# Editing a nanobody against the UPF0237 protein JOZ94_30920

Our target is the UPF0237 protein JOZ94_30920 from Hyphomicrobiales: MKSPRSPRPTRNTDPGPQPAAHPAPLSGRAIVTIIGSDRVGIIAGIANVIAEANVNILDISQSVIREFFTMIMMVDLSAASISFEALADNLARKGTNLGVKVEIQREEIFKAMHRI

Here is our starting nanobody, numbered sequentially along the chain: QVQLQESGGGLVQAGGSLRLSCAASGNTSSINAMGWYRQAPGKERELVASILYEPIKKYADSVKGRFTISRDNAKNTVYLQMNSLKPEDTAVYYCAANTRENWRISFEGGSEFDYWGQGTQVTVSS

Structure prediction before any mutation:
Amino acid sequence: MKSPRSPRPTRNTDPGPQPAAHPAPLSGRAIVTIIGSDRVGIIAGIANVIAEANVNILDISQSVIREFFTMIMMVDLSAASISFEALADNLARKGTNLGVKVEIQREEIFKAMHRI
Amino acid sequence: QVQLQESGGGLVQAGGSLRLSCAASGNTSSINAMGWYRQAPGKERELVASILYEPIKKYADSVKGRFTISRDNAKNTVYLQMNSLKPEDTAVYYCAANTRENWRISFEGGSEFDYWGQGTQVTVSS
Repeated sequence: MKSPRSPRPTRNTDPGPQPAAHPAPLSGRAIVTIIGSDRVGIIAGIANVIAEANVNILDISQSVIREFFTMIMMVDLSAASISFEALADNLARKGTNLGVKVEIQREEIFKAMHRI
Repeated sequence: QVQLQESGGGLVQAGGSLRLSCAASGNTSSINAMGWYRQAPGKERELVASILYEPIKKYADSVKGRFTISRDNAKNTVYLQMNSLKPEDTAVYYCAANTRENWRISFEGGSEFDYWGQGTQVTVSS
């Protein structure tokens, strides 16, 4: 059976918490990269760090090559409850505890880094 | 290759609760994510909730705090616990599944669900 079109107007990122005097920087989207061996608990652990930071996951892509997996997540930082730097630190620490490399980069910085 | 069968719909008073179930059969080992959509008369189908892994769940704003999605992998079944029901929740509820081998799941817009159930009616009377 054909899939019906998803109702797009019910996005839950509108109207986000937006305190007028909040000192934390607005950030748009970021890319989370995970590279490791095929361990089921790794993805759940990383997703928990993201969820605790009140960060929405927009997209997840997974690929497996031999015994390695790669996962790329696009996340929305607009409602984040902690700074980008704190989130990056939490992700890196969780990655170390799980024996995998986890990185996060702001989308704009990621694009700038890969331009030659 | 995957069939989805919803159950648990029905008529309930406002403020009441219902639990929807969706049993998957066929090539169930290929299922990555499952979700619930609903469609009220004259409206477009909308995402209600989806689940990939704990804690990767997403809810529509209109149901957050009232509905809970859960998954029992041993039974190949996804559930939607619906509490504090309102007349606005009246709709046909559809179960959906994603089965791609190398997969991408979007929670913002386009659906990556490739199998759908036939739907179960939920009617909330005031």

Every structure and every effect on binding described here is computed, not measured.

## Step 1: G109E/S111Y

We begin in the binder's CDR3 loop with G109E/S111Y, which is predicted to be neutral. The starting design cannot be placed reliably on the target, and in the variant neither new residue finds a lasting contact. We keep the starting sequence.

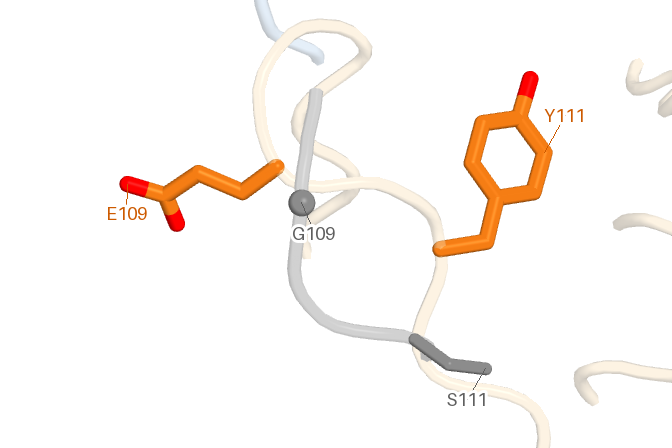
G109E/S111Y superimposed, with old side chains gray and new ones orange; target residues, blue in close-ups, are too distant to appear here. Here and below, any dashes link polar atoms that lie close in one sampled model; a bond that most other predictions lack is treated as absent in the text.

## Step 2: N102T/S106T

Next comes N102T/S106T, and predicted binding is weaker than at the start. Both CDR3 positions stay polar but now branch close to the backbone. With no dependable pose for either design, contacts cannot tell us why this hurts. We discard the pair.

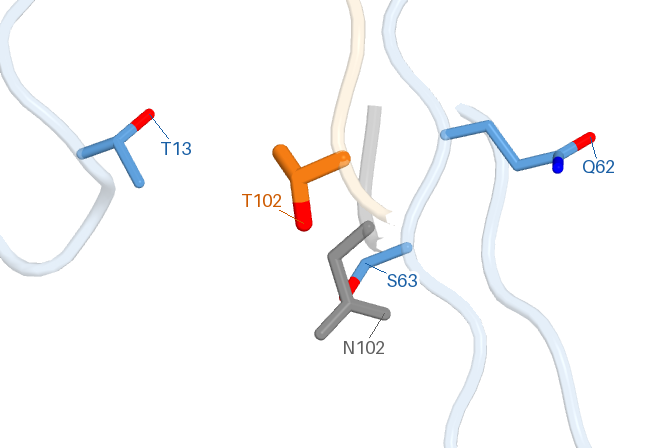
N102T, with the designs superimposed, near target T13, Q62 and S63.

## Step 3: F107L/E108V

With F107L/E108V, predicted affinity is about unchanged. CDR3 gives up an aromatic ring and a negative charge, yet its placement on the target remains uncertain. The start is still the best design so far.

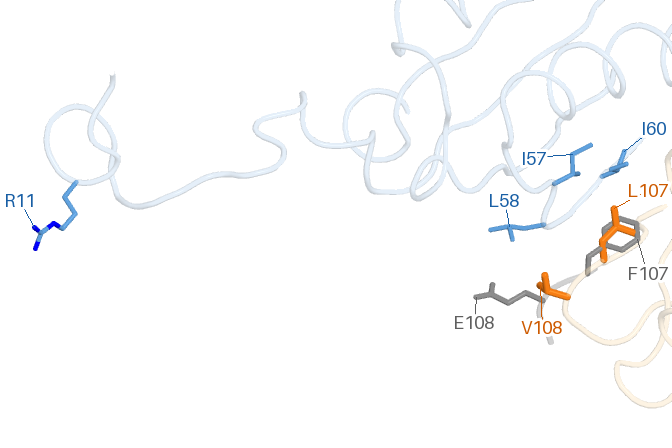
F107L/E108V beside target R11, I57, L58 and I60.

## Step 4: I105W/S106N

Now take I105W/S106N, which comes out ahead in the prediction and gives us a pose we can read. Binder W105 rests against target I60, and their backbones form a hydrogen bond, while binder N106 has no consistent partner.

Target I60 lies in a strand, so a plausible reading is that CDR3 pairs with that strand while the large indole ring covers hydrophobic surface. We cannot separate the two edits, and we carry both forward.

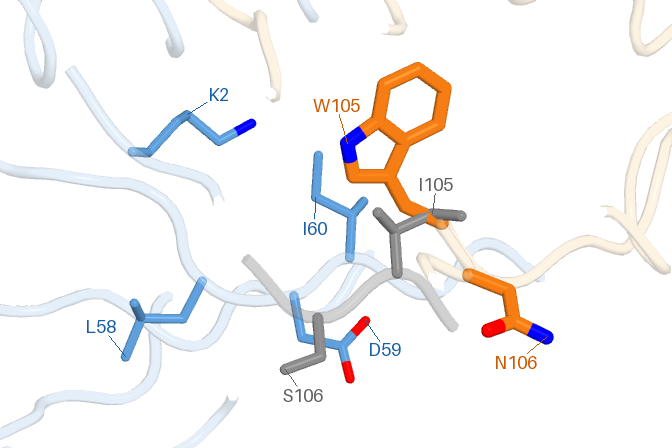
I105W/S106N with target K2, L58, D59 and I60.

## Step 5: E101R

The CDR3 charge reversal E101R is predicted to be neutral. The binder moves somewhat, but arginine, like glutamate, makes a backbone hydrogen bond to target Q62 and leans on target V64. Neither contact calls for a particular charge, which may explain the tolerance. We stay with E101.

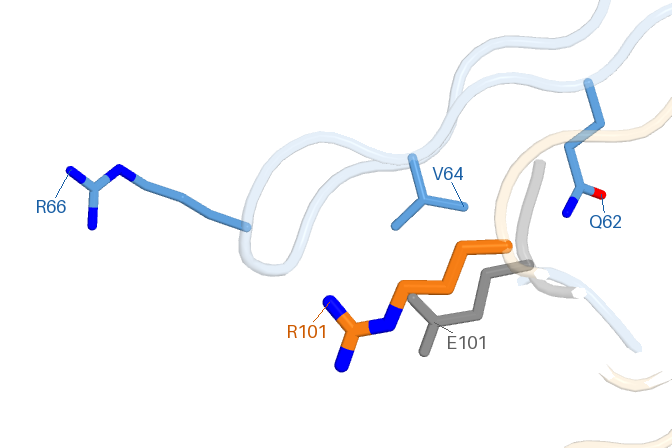
E101R near target Q62, V64 and R66.

## Step 6: L52I/F107L

With L52I/F107L, predicted affinity increases. Binder F107 only grazes target L58, whereas L107 settles against it and makes a hydrogen bond between their backbones. In CDR2, the old leucine brushes target I60, and the new isoleucine brushes I43 as well.

The neighbors respond too. Binder N32 gains a hydrogen bond to target R39, and binder W105 reaches target I57. Binder R104 trades a salt bridge with target D59 for contact with S61. Perhaps the smaller leucine lets CDR3 lie closer along the strand, though either edit could contribute. We keep both.

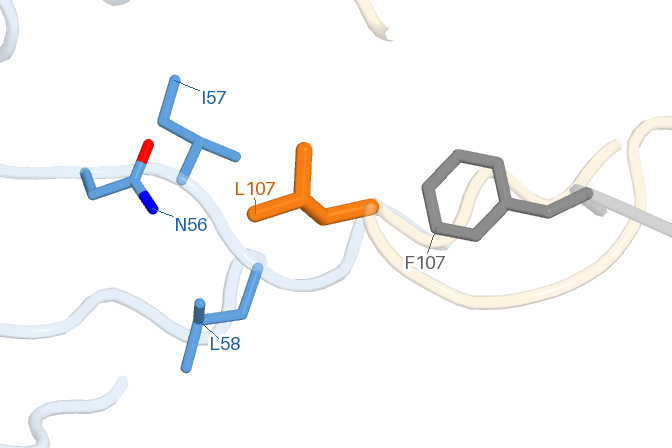
F107L, with the designs superimposed, beside target N56, I57 and L58.

## Step 7: N106R

The single edit N106R is predicted to be beneficial. Notice that the asparagine sits against target D59, while the arginine only skims L58 and D59. It is binder R104 that regains the salt bridge with target D59, letting go of S61. The benefit may therefore be indirect, or may reflect extra positive charge near an acidic residue. R106 joins the best design so far.

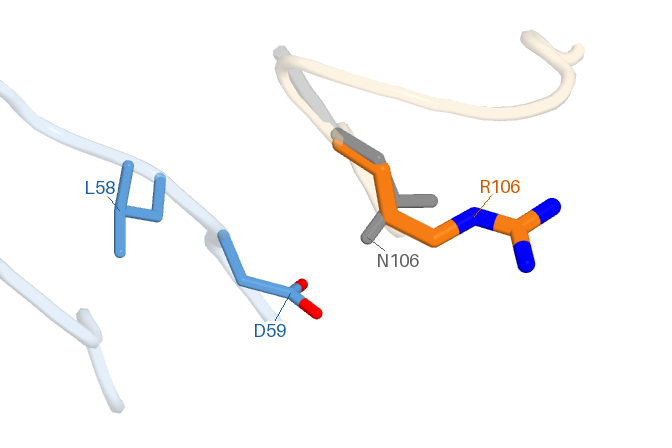
N106R next to target L58 and D59.

## Step 8: E101Q/L107I

E101Q/L107I comes out level in the prediction. Binder Q101 preserves the contacts with target Q62 and V64, and binder I107 preserves both packing and backbone pairing with target L58. These similarly sized replacements appear to do the same jobs, and we adopt neither.

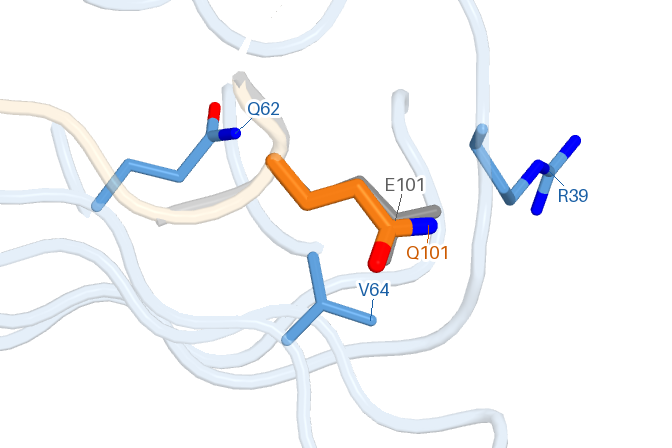
E101Q with target R39, Q62 and V64.

## Step 9: W105Y/L107F

For W105Y/L107F, predicted binding is much weaker. Binder Y105 holds the backbone hydrogen bond with target I60 but loses tryptophan's packing against I57 and I60. Binder F107 loses the backbone bond with target L58 and only grazes I57 and L58.

A new salt bridge from binder R106 to target D59 does not make up the difference. Close hydrophobic fit along the strand seems to matter more, although we cannot divide the loss between the edits. Both are dropped.

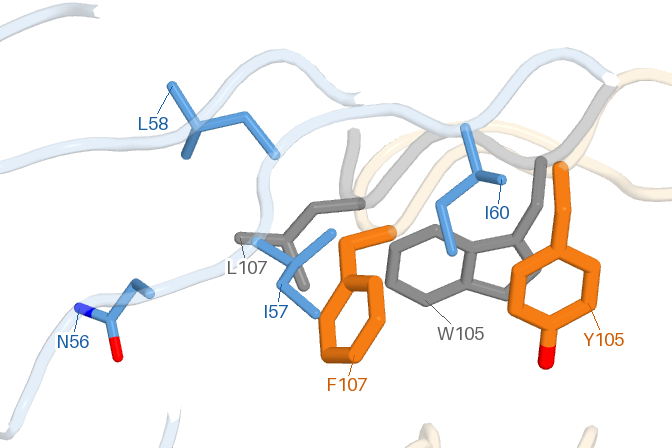
W105Y/L107F alongside target N56, I57, L58 and I60.

## Step 10: W105Y/R106W

W105Y/R106W comes out far behind in the prediction. We remove the tryptophan that covers target I57 and I60, along with the arginine near target D59, and the binder no longer has a trustworthy pose. A tryptophan one position along apparently cannot stand in for W105, or brings trouble of its own. We retain W105 and R106.

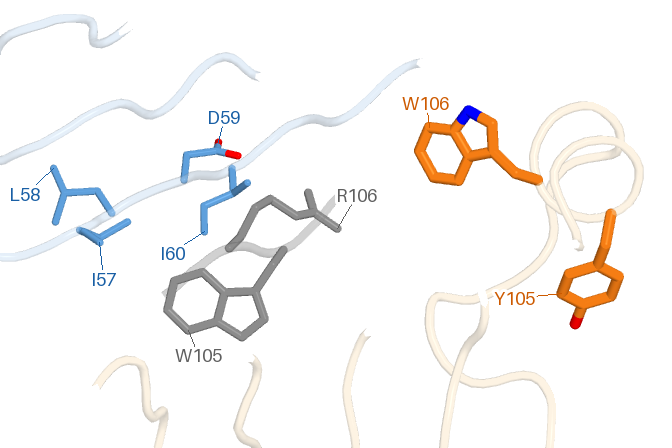
W105Y/R106W, with the designs superimposed, near target I57, L58, D59 and I60.

## Step 11: Y53F

Over in CDR2, Y53F leaves predicted affinity about where it is. Tyrosine lies against I43 and A44 in a target helix, and phenylalanine keeps the A44 contact. The hydroxyl therefore seems to add little. Y53 stays in the best design so far.

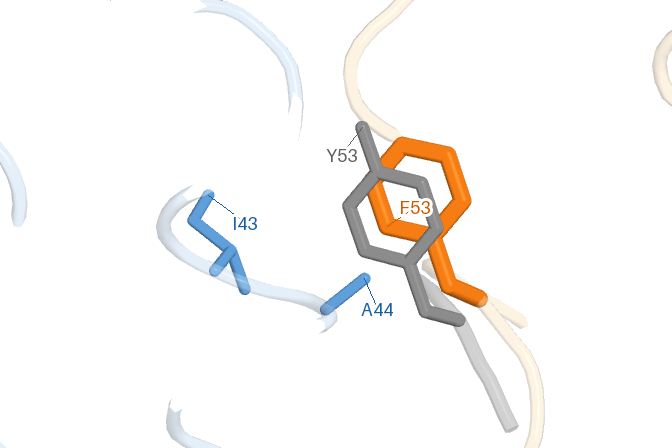
Y53F beside target I43 and A44.

## Step 12: Y53I/R106F

With Y53I/R106F, predicted affinity decreases sharply. Beforehand, binder Y53 meets target I43 and A44, and binder R106 lightly touches target L58 and D59. Afterward, the placement is too uncertain to read contacts. Either hydrophobic replacement could be responsible, and we keep neither.

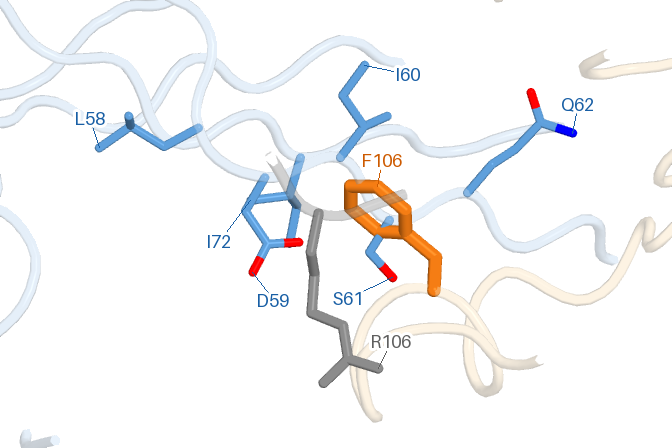
R106F, with the designs superimposed, near target L58 through Q62 and I72.

## Step 13: R106L

R106L on its own is predicted to be strongly deleterious, and the pose again becomes unreliable. Arginine's faint contacts with target L58 and D59 hardly explain so large a loss. But recall that asparagine here supports a pose, while the variants carrying tryptophan, phenylalanine or leucine do not. We can infer a preference for a polar side chain near the target's aspartate. R106 stays.

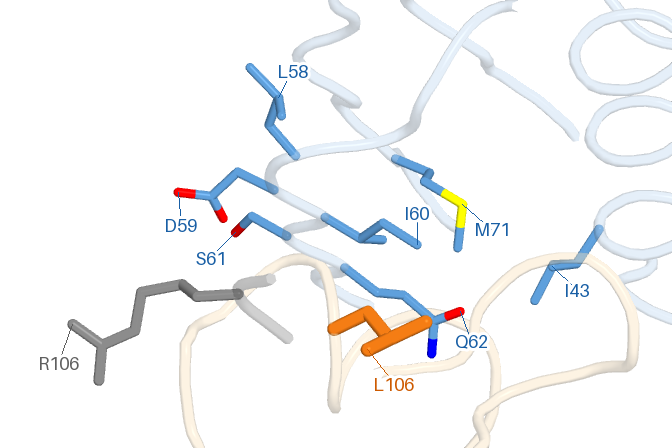
R106L, with the designs superimposed, near target I43, L58 through Q62 and M71.

## Step 14: A33L/Y53N

For A33L/Y53N, predicted binding is stronger. Binder position 33, in CDR1, makes no persistent target contact before or after. At binder position 53, tyrosine's packing against target I43 and A44 gives way to glancing contacts with I43, A44 and A47.

These contacts do not explain the gain. Leucine might support the binder's own loops, or asparagine might leave more room for the helix, but that is conjecture. We carry the pair forward.

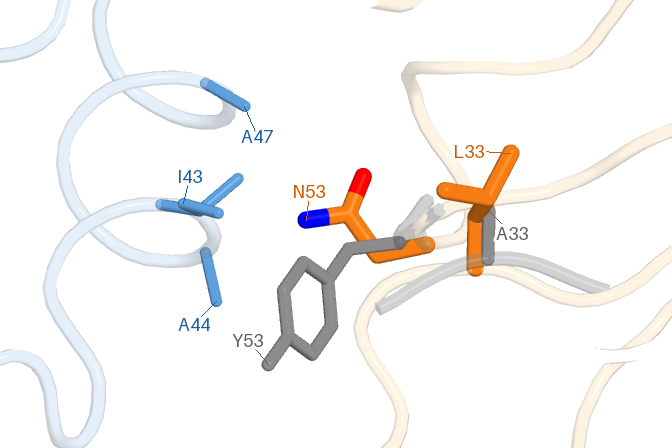
A33L/Y53N with target I43, A44 and A47.

## Step 15: L107F

Putting phenylalanine back with L107F comes out behind in the prediction. The packing and backbone hydrogen bond with target L58 both survive, but the binder sits differently. This isolates position 107 and suggests that the ring fits less comfortably than leucine, in line with steps 6 and 9. We keep L107.

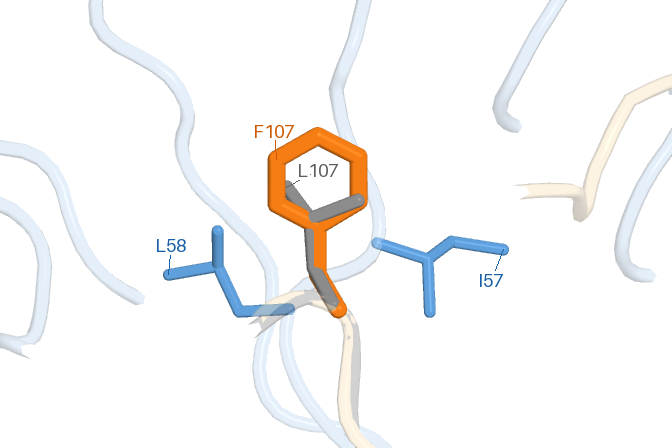
L107F, with the designs superimposed, beside target I57 and L58.

## Step 16: W103R/R104F

W103R/R104F is predicted to be highly deleterious. In the best design so far, binder W103 nestles against target I43, I60 and Q62 and pairs with the backbone of Q62, while binder R104 forms the salt bridge with target D59.

The variant has no dependable placement. Putting a charge into a largely hydrophobic site and removing the aspartate's partner could each be costly, and we set both edits aside.

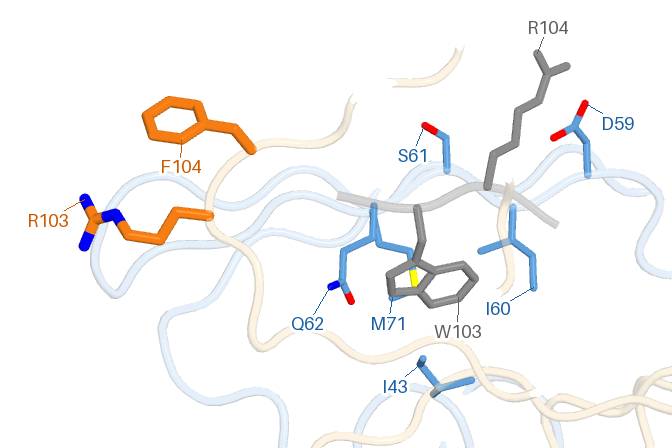
W103R/R104F, with the designs superimposed, near target I43, D59 through Q62 and M71.

## Step 17: N53R/L107D

With N53R/L107D, predicted affinity decreases greatly. Binder R53 loses the light contacts with the target helix, and binder D107 loses both packing and backbone pairing with target L58. As the pose moves, binder W103 leaves target I43 and binder W105 leaves target I57. Aspartate is probably a poor match for the hydrophobic L58, though the arginine may share the blame. We keep neither edit.

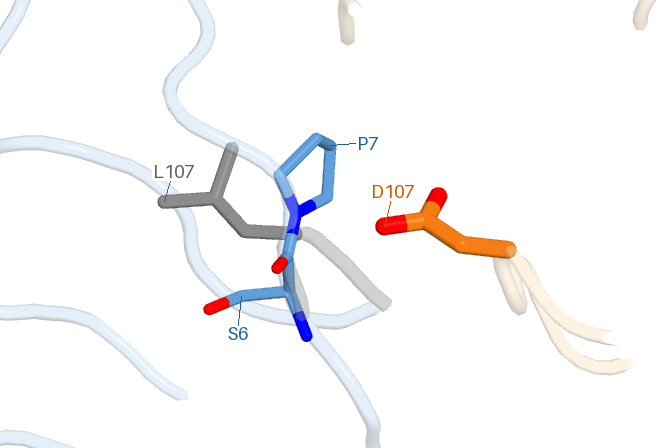
L107D, with the designs superimposed, near target S6 and P7.

## What this target wants from a binder

Our best design overall comes from step 14. It carries A33L/L52I/Y53N/I105W/S106R/F107L, has a confidently modelled interface and comes out far ahead of the start in the prediction.

Here is its sequence: QVQLQESGGGLVQAGGSLRLSCAASGNTSSINLMGWYRQAPGKERELVASIINEPIKKYADSVKGRFTISRDNAKNTVYLQMNSLKPEDTAVYYCAANTRENWRWRLEGGSEFDYWGQGTQVTVSS

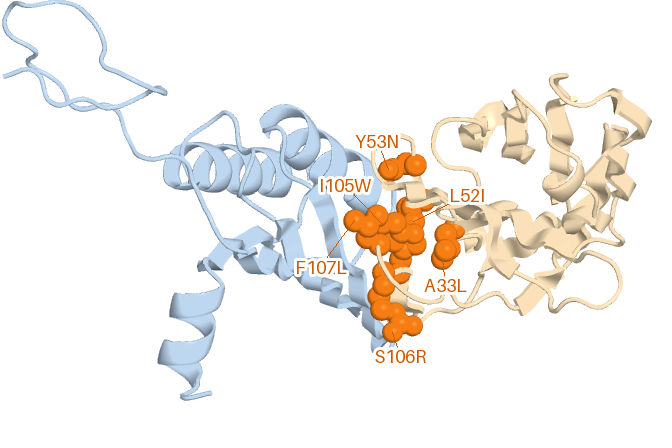
The whole final complex, with the target pale blue, the binder pale orange and side chains that differ from the start as orange spheres.

The predictions favor a CDR3 that runs along the target's strand, with binder W103, W105 and L107 pairing backbone to backbone with target Q62, I60 and L58, respectively. They favor large tryptophan rings at 103 and 105 to cover the target's isoleucines, and an aliphatic side chain at 107. In between, they favor arginines, with R104 forming a salt bridge to target D59 and R106 lying nearby.

Around that core, binder position 101 contacts target Q62 and V64 and tolerates either charge, while binder N102 hydrogen bonds to the backbone of V64. In CDR2, binder P55 meets target A47, N48 and A51, and binder I56 meets target A47, I57 and I60, although no step tests these two positions.

The clearest things to avoid, according to the predictions, are leucine at 106 and phenylalanine at 107. Paired edits also warn, less directly, against aromatic residues at 104 or 106, tyrosine at 105, and a charge at 103 or 107.